Target, bacterial ribosomal RNA large subunit methyltransferase H: MKVKIISVGKVKDKGLNELINYYAKQIKTIEMVEITDEASITGMEKEGQKILSKIAKDSYVISLAIEGKMLDSVEFADTLDHVTTNFGPSITFIIGGSFGLSHAVKEKSNLLLSFSKMTFPHQLMKLFLVEQIFRAQAILNNHPYHK

Starting design, a 75-residue minibinder: QSRDEIIEGLARLMSAIIDFLMREAGDSDFEFPDEDGDDDMTLEASIKGLADFVRKNGMDEEEVEEAERLAEALS

Predicted starting complex, target first:
């Protein structure tokens, strides 16, 4: 499984970055790309075009969206296993900026995913995503991290 | 206690917190505090907000308090 995470905005907090990297270092193949966020909603299309240009070639595209399908950790792990078995080894995850994702990005997405009904700051969404990918890896390898 | 040790300890506690959050997603009416909802949200503020939620929903108080202490130690 080859993971690419495209996120809009920069995680500025040292502690948050250290925690994100703690999980990311334990994912065998991961690339993380930060896209500069736009100051206004009219820049969302520009953000979208930058996102589209960074999507990994021939990858399955999963975008985080509040209206997305809610999956628990086991269902998420099973989804990643299904994708790597039936589609291909490359998965691109997308986290939008403050104004959400452009229509073009959502149209490119193979799956819209939601972790919960709760609204979280986008920096926390990055932490949650990286932890959930690591947890999915542990579940699929029958590692006791997930209890 | 080194910074690396604090991060490792916090990650283990975050494992429990995130697992609890994912199990409660369908039934929760809790709204994460948006008062610090700009791009400058700190780890300490993040852990405090998550702690308030999981504490109300019955997660072990000792683990929650330790997560809050470790987050403060990094700030």
């Amino acid at each position: 499984m080859k993971v690419k995470i495209i996120s809009v905005g920069k995680v500025k907090d040292k502690g948050l970055n250290e925690l994100i990297n703690y999980y990311a270092k334990q994912i065998k193949t991961i690339e993380m790309v930060e896209i500069t966020d736009e100051a206004s909603i009219t820049g969302m299309e520009k953000e979208g075009q930058k996102i589209l240009s960074k999507i990994a070639k021939d990858s399955y595209v999963i975008s985080l969206a509040i209206e997305g399908k809610m999956l628990d950790s086991v269902e998420f792990a099973d989804t990643l296993d299904h994708v790597t078995t039936n589609f291909g080894p490359s998965i691109t995850f997308i986290i939008g900026g403050s104004f959400g994702l452009s229509h073009a990005v959502k149209e490119k997405s193979n799956l819209l995913l939601s972790f919960s009904k709760m609204t979280f700051p986008h920096q926390l969404m990055k932490l949650f995503l990286v932890e959930q990918i690591f947890r999915a890896q542990a579940i699929l390898n029958n590692h006791p991290y997930h209890k | 206690q080194s910074r690396d040790e604090i991060i490792e300890g916090l990650a283990r506690l975050m494992s429990a917190i995130i697992d609890f959050l994912m199990r409660e997603a369908g039934d929760s009416d809790f709204e994460f505090p948006d008062e610090d909802g700009d791009d400058d949200m700190t780890l300490e503020a993040s852990i405090k907000g998550l702690a308030d939620f999981v504490r109300k929903n019955g997660m072990d108080e000792e683990e929650v308090e330790e997560a809050e202490r470790l987050a403060e130690a990094l700030s």

The site was largely helical. The binder's first helix lay against target Glu18, Tyr22, Tyr23, Phe128 and Arg135, and its second against Leu16, Leu124 and Phe128. The long binder loop between them followed a target loop running from Phe115 to Pro121. All structures and binding effects described here were computed, and none was measured.

## Round 1

Ala11→Phe + Asp19→Tyr + Ser46→Phe was predicted to be strongly deleterious, and the starting sequence remained the working design. The variant could not be placed on the target reliably. Binder Ala11 had nestled against target Tyr22 and Tyr23, Ser46 had touched target Leu124, and Asp19 had formed a salt bridge with target Arg135. Crowding by the new rings or loss of the charge could have been responsible.

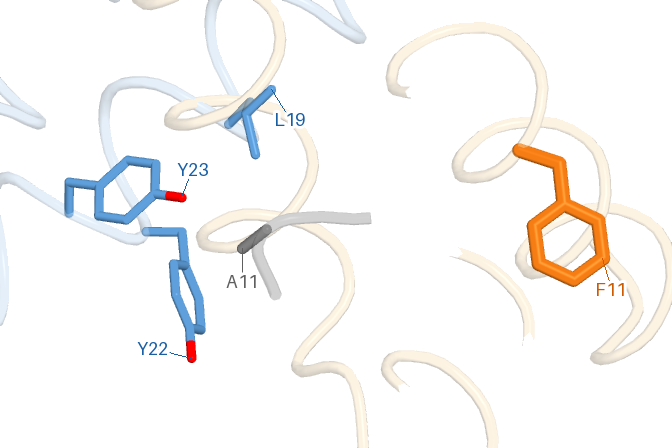
Ala11→Phe near target Leu19, Tyr22 and Tyr23, with the variant laid onto the earlier pose (old side chain gray, new one orange, target residues blue). These views use one predicted model apiece and draw its polar contacts as dashes; the text counts only contacts that most of the models share.

## Round 2

Asp19→Asn + Phe32→Tyr + Asp38→Asn was predicted to be severely damaging and was dropped. No dependable binding mode emerged. Asparagine cannot keep the salt bridge to target Arg135, and tyrosine added a polar hydroxyl to a ring that had rested on target Phe120, Pro121 and Leu124. Binder Asp38 had only grazed target Gln123, making it a less obvious suspect.

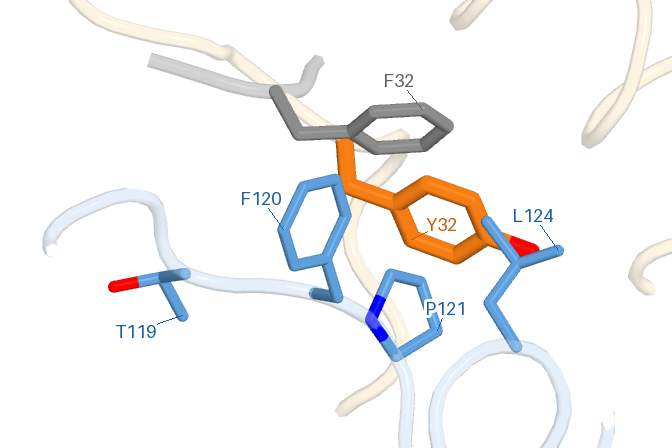
Phe32→Tyr near target Thr119, Phe120, Pro121 and Leu124, with the variant laid onto the earlier pose.

## Round 3

Ser28→Lys was predicted to be beneficial and entered the working design. The serine had brushed target Met118, and the lysine made only glancing contact with that residue and target Lys117. Nearby, binder Gly26 gained a backbone hydrogen bond to target Lys117, while binder Met22 lost touch with target Gln132. The benefit may have come indirectly, through a better-seated loop.

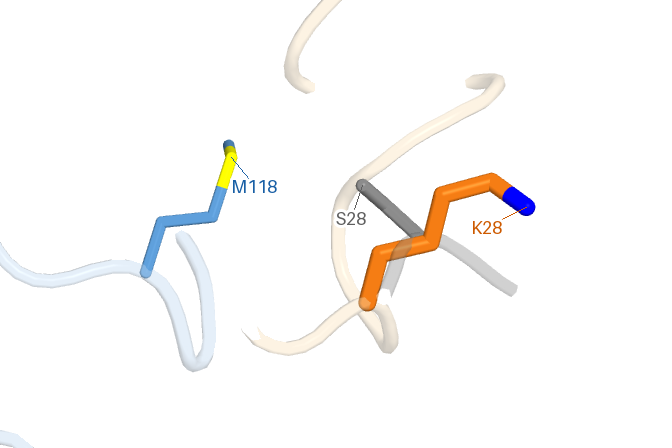
Ser28→Lys beside target Met118.

## Round 4

Ala11→Met + Phe30→Asn was predicted to be highly deleterious and was not kept. The variant's position on the target was uncertain. Methionine asked for more room beside target Tyr22 and Tyr23, while asparagine removed a ring that had covered target Met118, at a position whose backbone bonded to target Thr119. Either change could have unsettled the interface.

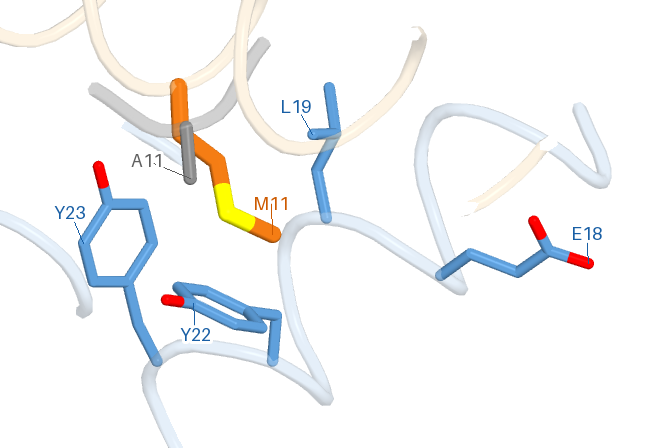
Ala11→Met with target Glu18, Leu19, Tyr22 and Tyr23.

## Round 5

Ala25→Met + Leu50→Phe was predicted to do substantial damage, so the working design stood. Binder Met25 hardly reached target Met118, much like the alanine. Binder Phe50 kept the leucine's contacts with target Leu124 and Phe128 and added Phe120, and the first helix gained contacts too. These gains do not explain the result, though the larger ring may have strained the packing.

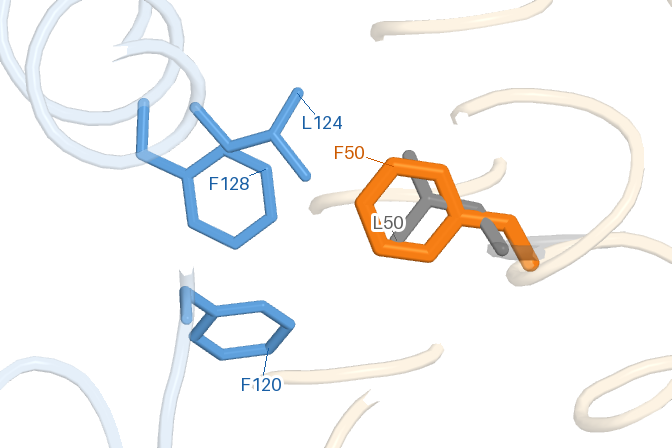
Leu50→Phe among target Phe120, Leu124 and Phe128.

## Round 6

Met22→Phe + Asp38→Glu was predicted to be advantageous, and both mutations were carried forward. Binder Met22 had touched only target Phe115, whereas the phenylalanine also reached Ser116, Phe128 and Gln132. A broad ring plausibly suited this partly aromatic patch. Binder Glu38 retained a backbone hydrogen bond with target Gln123 but gave up the aspartate's contacts with Pro121 and His122, so Phe22 was the likelier source of the gain.

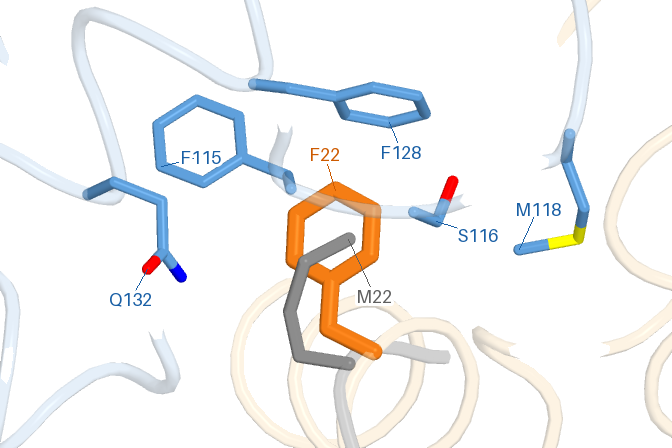
Met22→Phe with target Phe115, Ser116, Met118, Phe128 and Gln132.

## Round 7

Ala11→Val + Met14→Leu + Phe32→Thr was predicted to be strongly damaging and was discarded, with no trustworthy placement of the binder. Valine put a branched side chain against target Tyr22 and Tyr23, and threonine removed the ring lying on target Phe120, Pro121 and Leu124. Binder Met14 had only skimmed target Leu19, Tyr23 and Leu127. The three effects could not be separated.

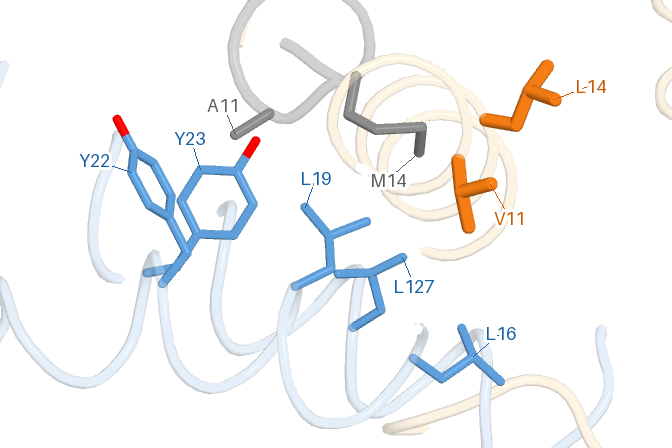
Ala11→Val + Met14→Leu near target Leu16, Leu19, Tyr22, Tyr23 and Leu127, with the variant laid onto the earlier pose.

## Round 8

Glu38→Asp + Asp39→Glu was predicted to be neutral, and the working design stayed as it was. Binder position 38 kept its backbone hydrogen bond with target Gln123. Position 39 kept its salt bridge to target Lys12 and added some packing there. Side-chain length seemed to matter little for these acids, which also supported Phe22 as the useful change in round 6.

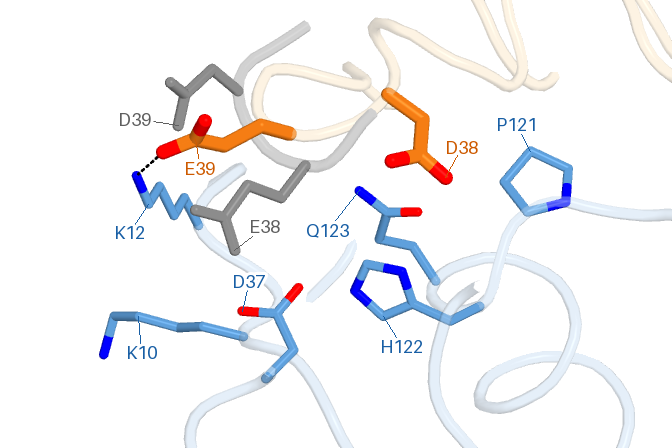
Glu38→Asp + Asp39→Glu with target Lys10, Lys12, Asp37, Pro121, His122 and Gln123.

## Round 9

Phe30→Thr + Thr42→Pro was predicted to be markedly deleterious and was left behind. Binder position 30 lost both its packing on target Met118 and its backbone bond to Thr119, and position 42 came away from target Asp13. Other binder residues lost contact with target Ser116, Met118 and Pro121. This suggested a wider loosening of the loop, whether from the missing ring or from proline's restricted backbone.

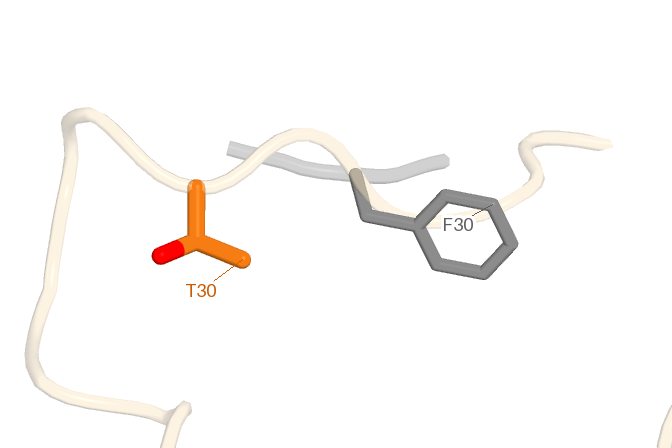
Phe30→Thr, with the old binder laid onto the new pose and no target residue close enough to draw.

## Round 10

Arg3→Trp + Leu21→Val + Asp39→Gly was predicted to be very damaging and was not adopted. Tryptophan still lay against target Lys14 and Glu18 but could not form the arginine's salt bridge to Glu18. The shorter valine reached only target Phe120, losing Met118 and Phe128. Glycine gave up the salt bridge to target Lys12, though its backbone bonded to Gln123. Binder Phe30 and Phe32 also lost their backbone bonds to target Thr119, so the harm may have had several sources.

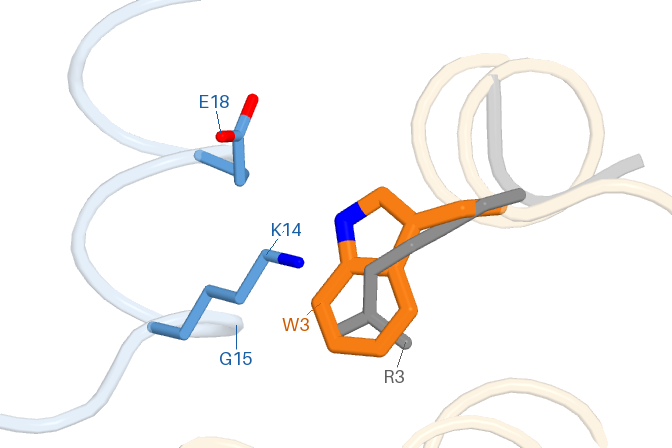
Arg3→Trp beside target Lys14, Gly15 and Glu18.

## Round 11

Phe32→Met + Met41→Leu was predicted to be strongly deleterious, leaving the working design unchanged. Binder Met32 still touched target Pro121 and Leu124 but no longer Phe120, and binder positions 30 and 32 both lost their backbone bonds to target Thr119. Binder Leu41 met target Pro121 and Gln123 as the methionine had. The losses pointed to position 32, where a rigid ring may help hold the two loops together.

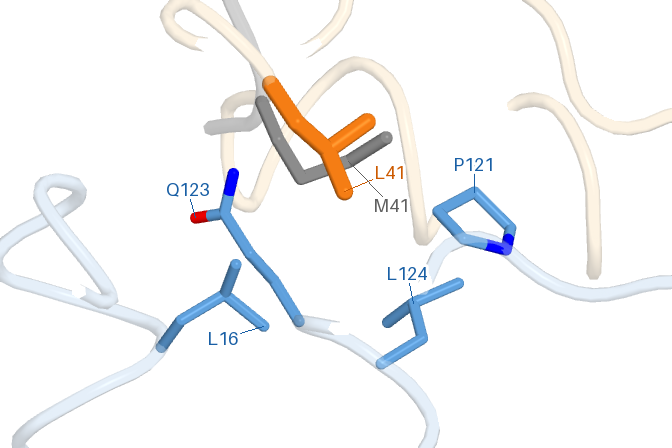
Met41→Leu with target Leu16, Pro121, Gln123 and Leu124.

## Round 12

Gly26→Ala + Phe30→Tyr + Met41→Leu was predicted to be beneficial and became the working design. Binder Ala26 kept the backbone bond to target Lys117 and added packing on Ser116. Binder Tyr30 preserved the contacts with target Met118 and Thr119, Leu41 extended to target Leu16, and Leu50 picked up target Phe120. Small additions to an intact interface probably helped, although no one mutation could be credited. The presence of Leu41 here further implicated Met32 in round 11.

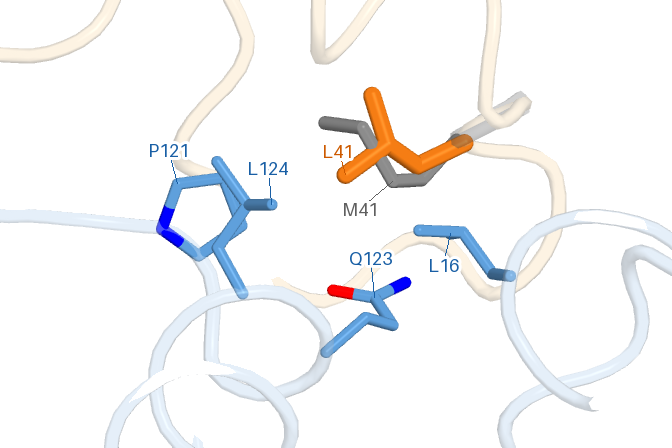
Met41→Leu amid target Leu16, Pro121, Gln123 and Leu124.

## Round 13

Ser46→Ala + Gly49→Ala + Asp52→Glu was predicted to be tolerated without real gain and was not carried forward. Alanine sat against target Leu124 as the serine had, and binder positions 49 and 52 made no lasting contact with the target. Binder Leu43 gained target Leu19 while Leu41 lost packing on target Gln123, apparently an even trade.

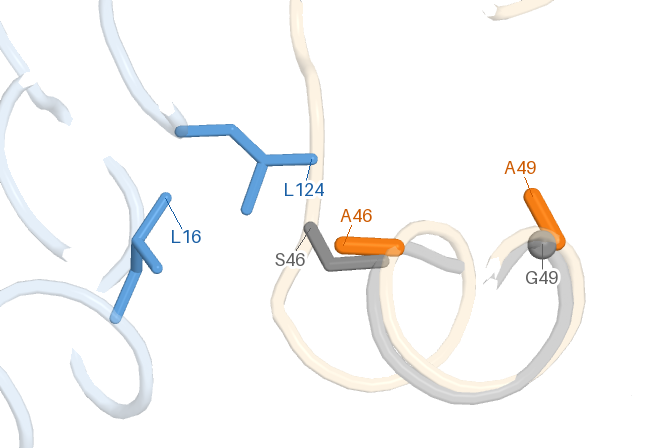
Ser46→Ala + Gly49→Ala with target Leu16 and Leu124.

## Round 14

Ala25→Leu + Asp27→Glu was predicted to be advantageous, and the working design took both. Leucine settled onto target Met118, which the alanine had scarcely reached. The longer glutamate turned a faint contact with target Lys117 into a salt bridge and also met target Met70. Extra reach plausibly helped at both positions, though the methionine tried at position 25 in round 5 had not made this packing contact. Elsewhere, binder Phe22 gained target Met118, and Ser15 traded a hydrogen bond with target Arg135 for one with Tyr23.

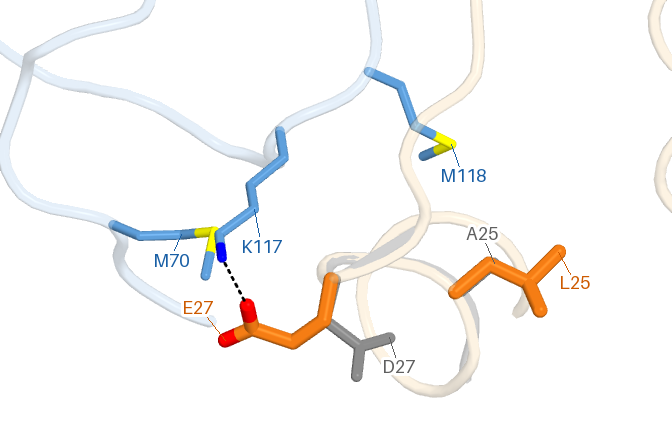
Ala25→Leu + Asp27→Glu with target Met70, Lys117 and Met118.

## Round 15

Asp29→Glu + Asp40→Asn was predicted to be neutral and was set aside. Neither binder position held a persistent contact with the target before or after, which probably explains why lengthening one acid and neutralizing the other mattered so little.

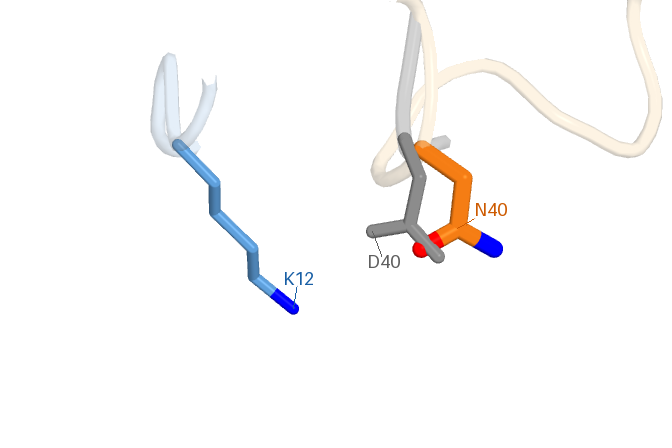
Asp40→Asn near target Lys12.

## Round 16

Arg3→Gly + Tyr30→Gln was predicted to be severely deleterious and was rejected. The variant had no reliable docked arrangement. Glycine removed the side chain that paired with target Glu18, and glutamine replaced the ring that covered target Met118 and Phe120. Both losses had featured in earlier unfavorable variants, and either could have contributed.

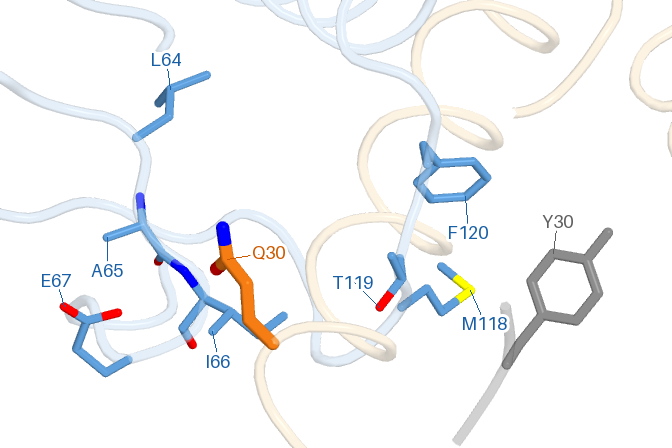
Tyr30→Gln near target Met118, Thr119, Phe120 and Leu64 to Glu67, with the variant laid onto the earlier pose.

## Round 17

Gly9→Ala + Gly37→Ser was predicted to be tolerated but no better, and the working design was retained. Neither binder position engaged the target consistently in either form. Alanine generally favors a helix more than glycine does, but no advantage showed here.

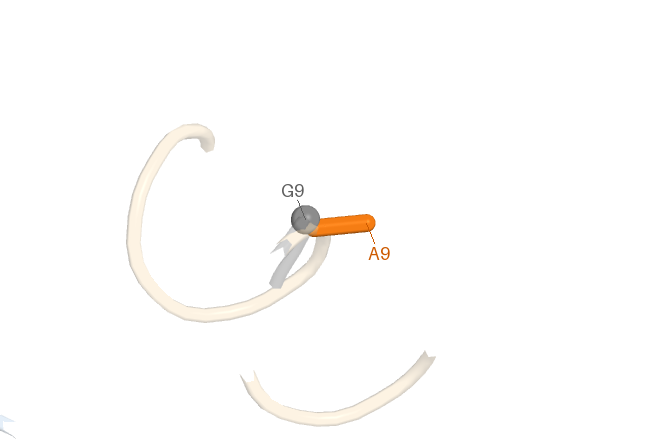
Gly9→Ala, with no target residue close enough to draw.

## The final design and what the target wants

The best design came from round 14 and carried Met22→Phe + Ala25→Leu + Gly26→Ala + Asp27→Glu + Ser28→Lys + Phe30→Tyr + Asp38→Glu + Met41→Leu. It was predicted to be far better than the starting design, with a confidently modelled interface.

Final sequence: QSRDEIIEGLARLMSAIIDFLFRELAEKDYEFPDEDGEDDLTLEASIKGLADFVRKNGMDEEEVEEAERLAEALS

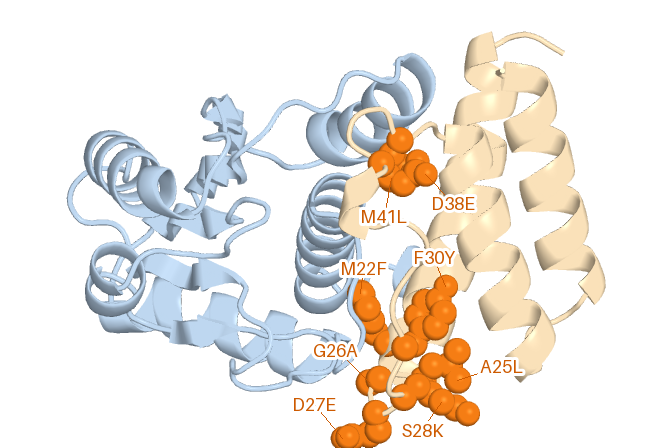
The whole final complex, with the target pale blue, the binder pale orange and side chains that differ from the start as orange spheres.

The predictions favored a binder that covered the target's hydrophobic surface at Phe115, Met118, Phe120, Pro121, Leu124 and Phe128. Aromatic rings at binder positions 22, 30 and 32 and leucines at 21, 25, 41 and 50 did this. Backbone hydrogen bonds secured the loop, from binder Ala26 to target Lys117 and from binder Tyr30 and Phe32 to target Thr119. Position 30 accepted phenylalanine or tyrosine, whereas every replacement of Phe32 appeared in an unfavorable variant.

The favored designs also kept a small alanine at binder position 11 against target Tyr22 and Tyr23. They matched the target's charges, pairing binder Arg3 with Glu18, binder Asp19 with Arg135 and binder Glu27 with Lys117. Modest changes at positions with no lasting target contact made little difference.

The predictions argued against enlarging Ala11, placing rings at 46 or 50, shortening Leu21, removing the rings at 30 or 32, and losing the charges at 3 or 19. Each of these was tried only alongside other mutations, so the individual warnings remain inferences.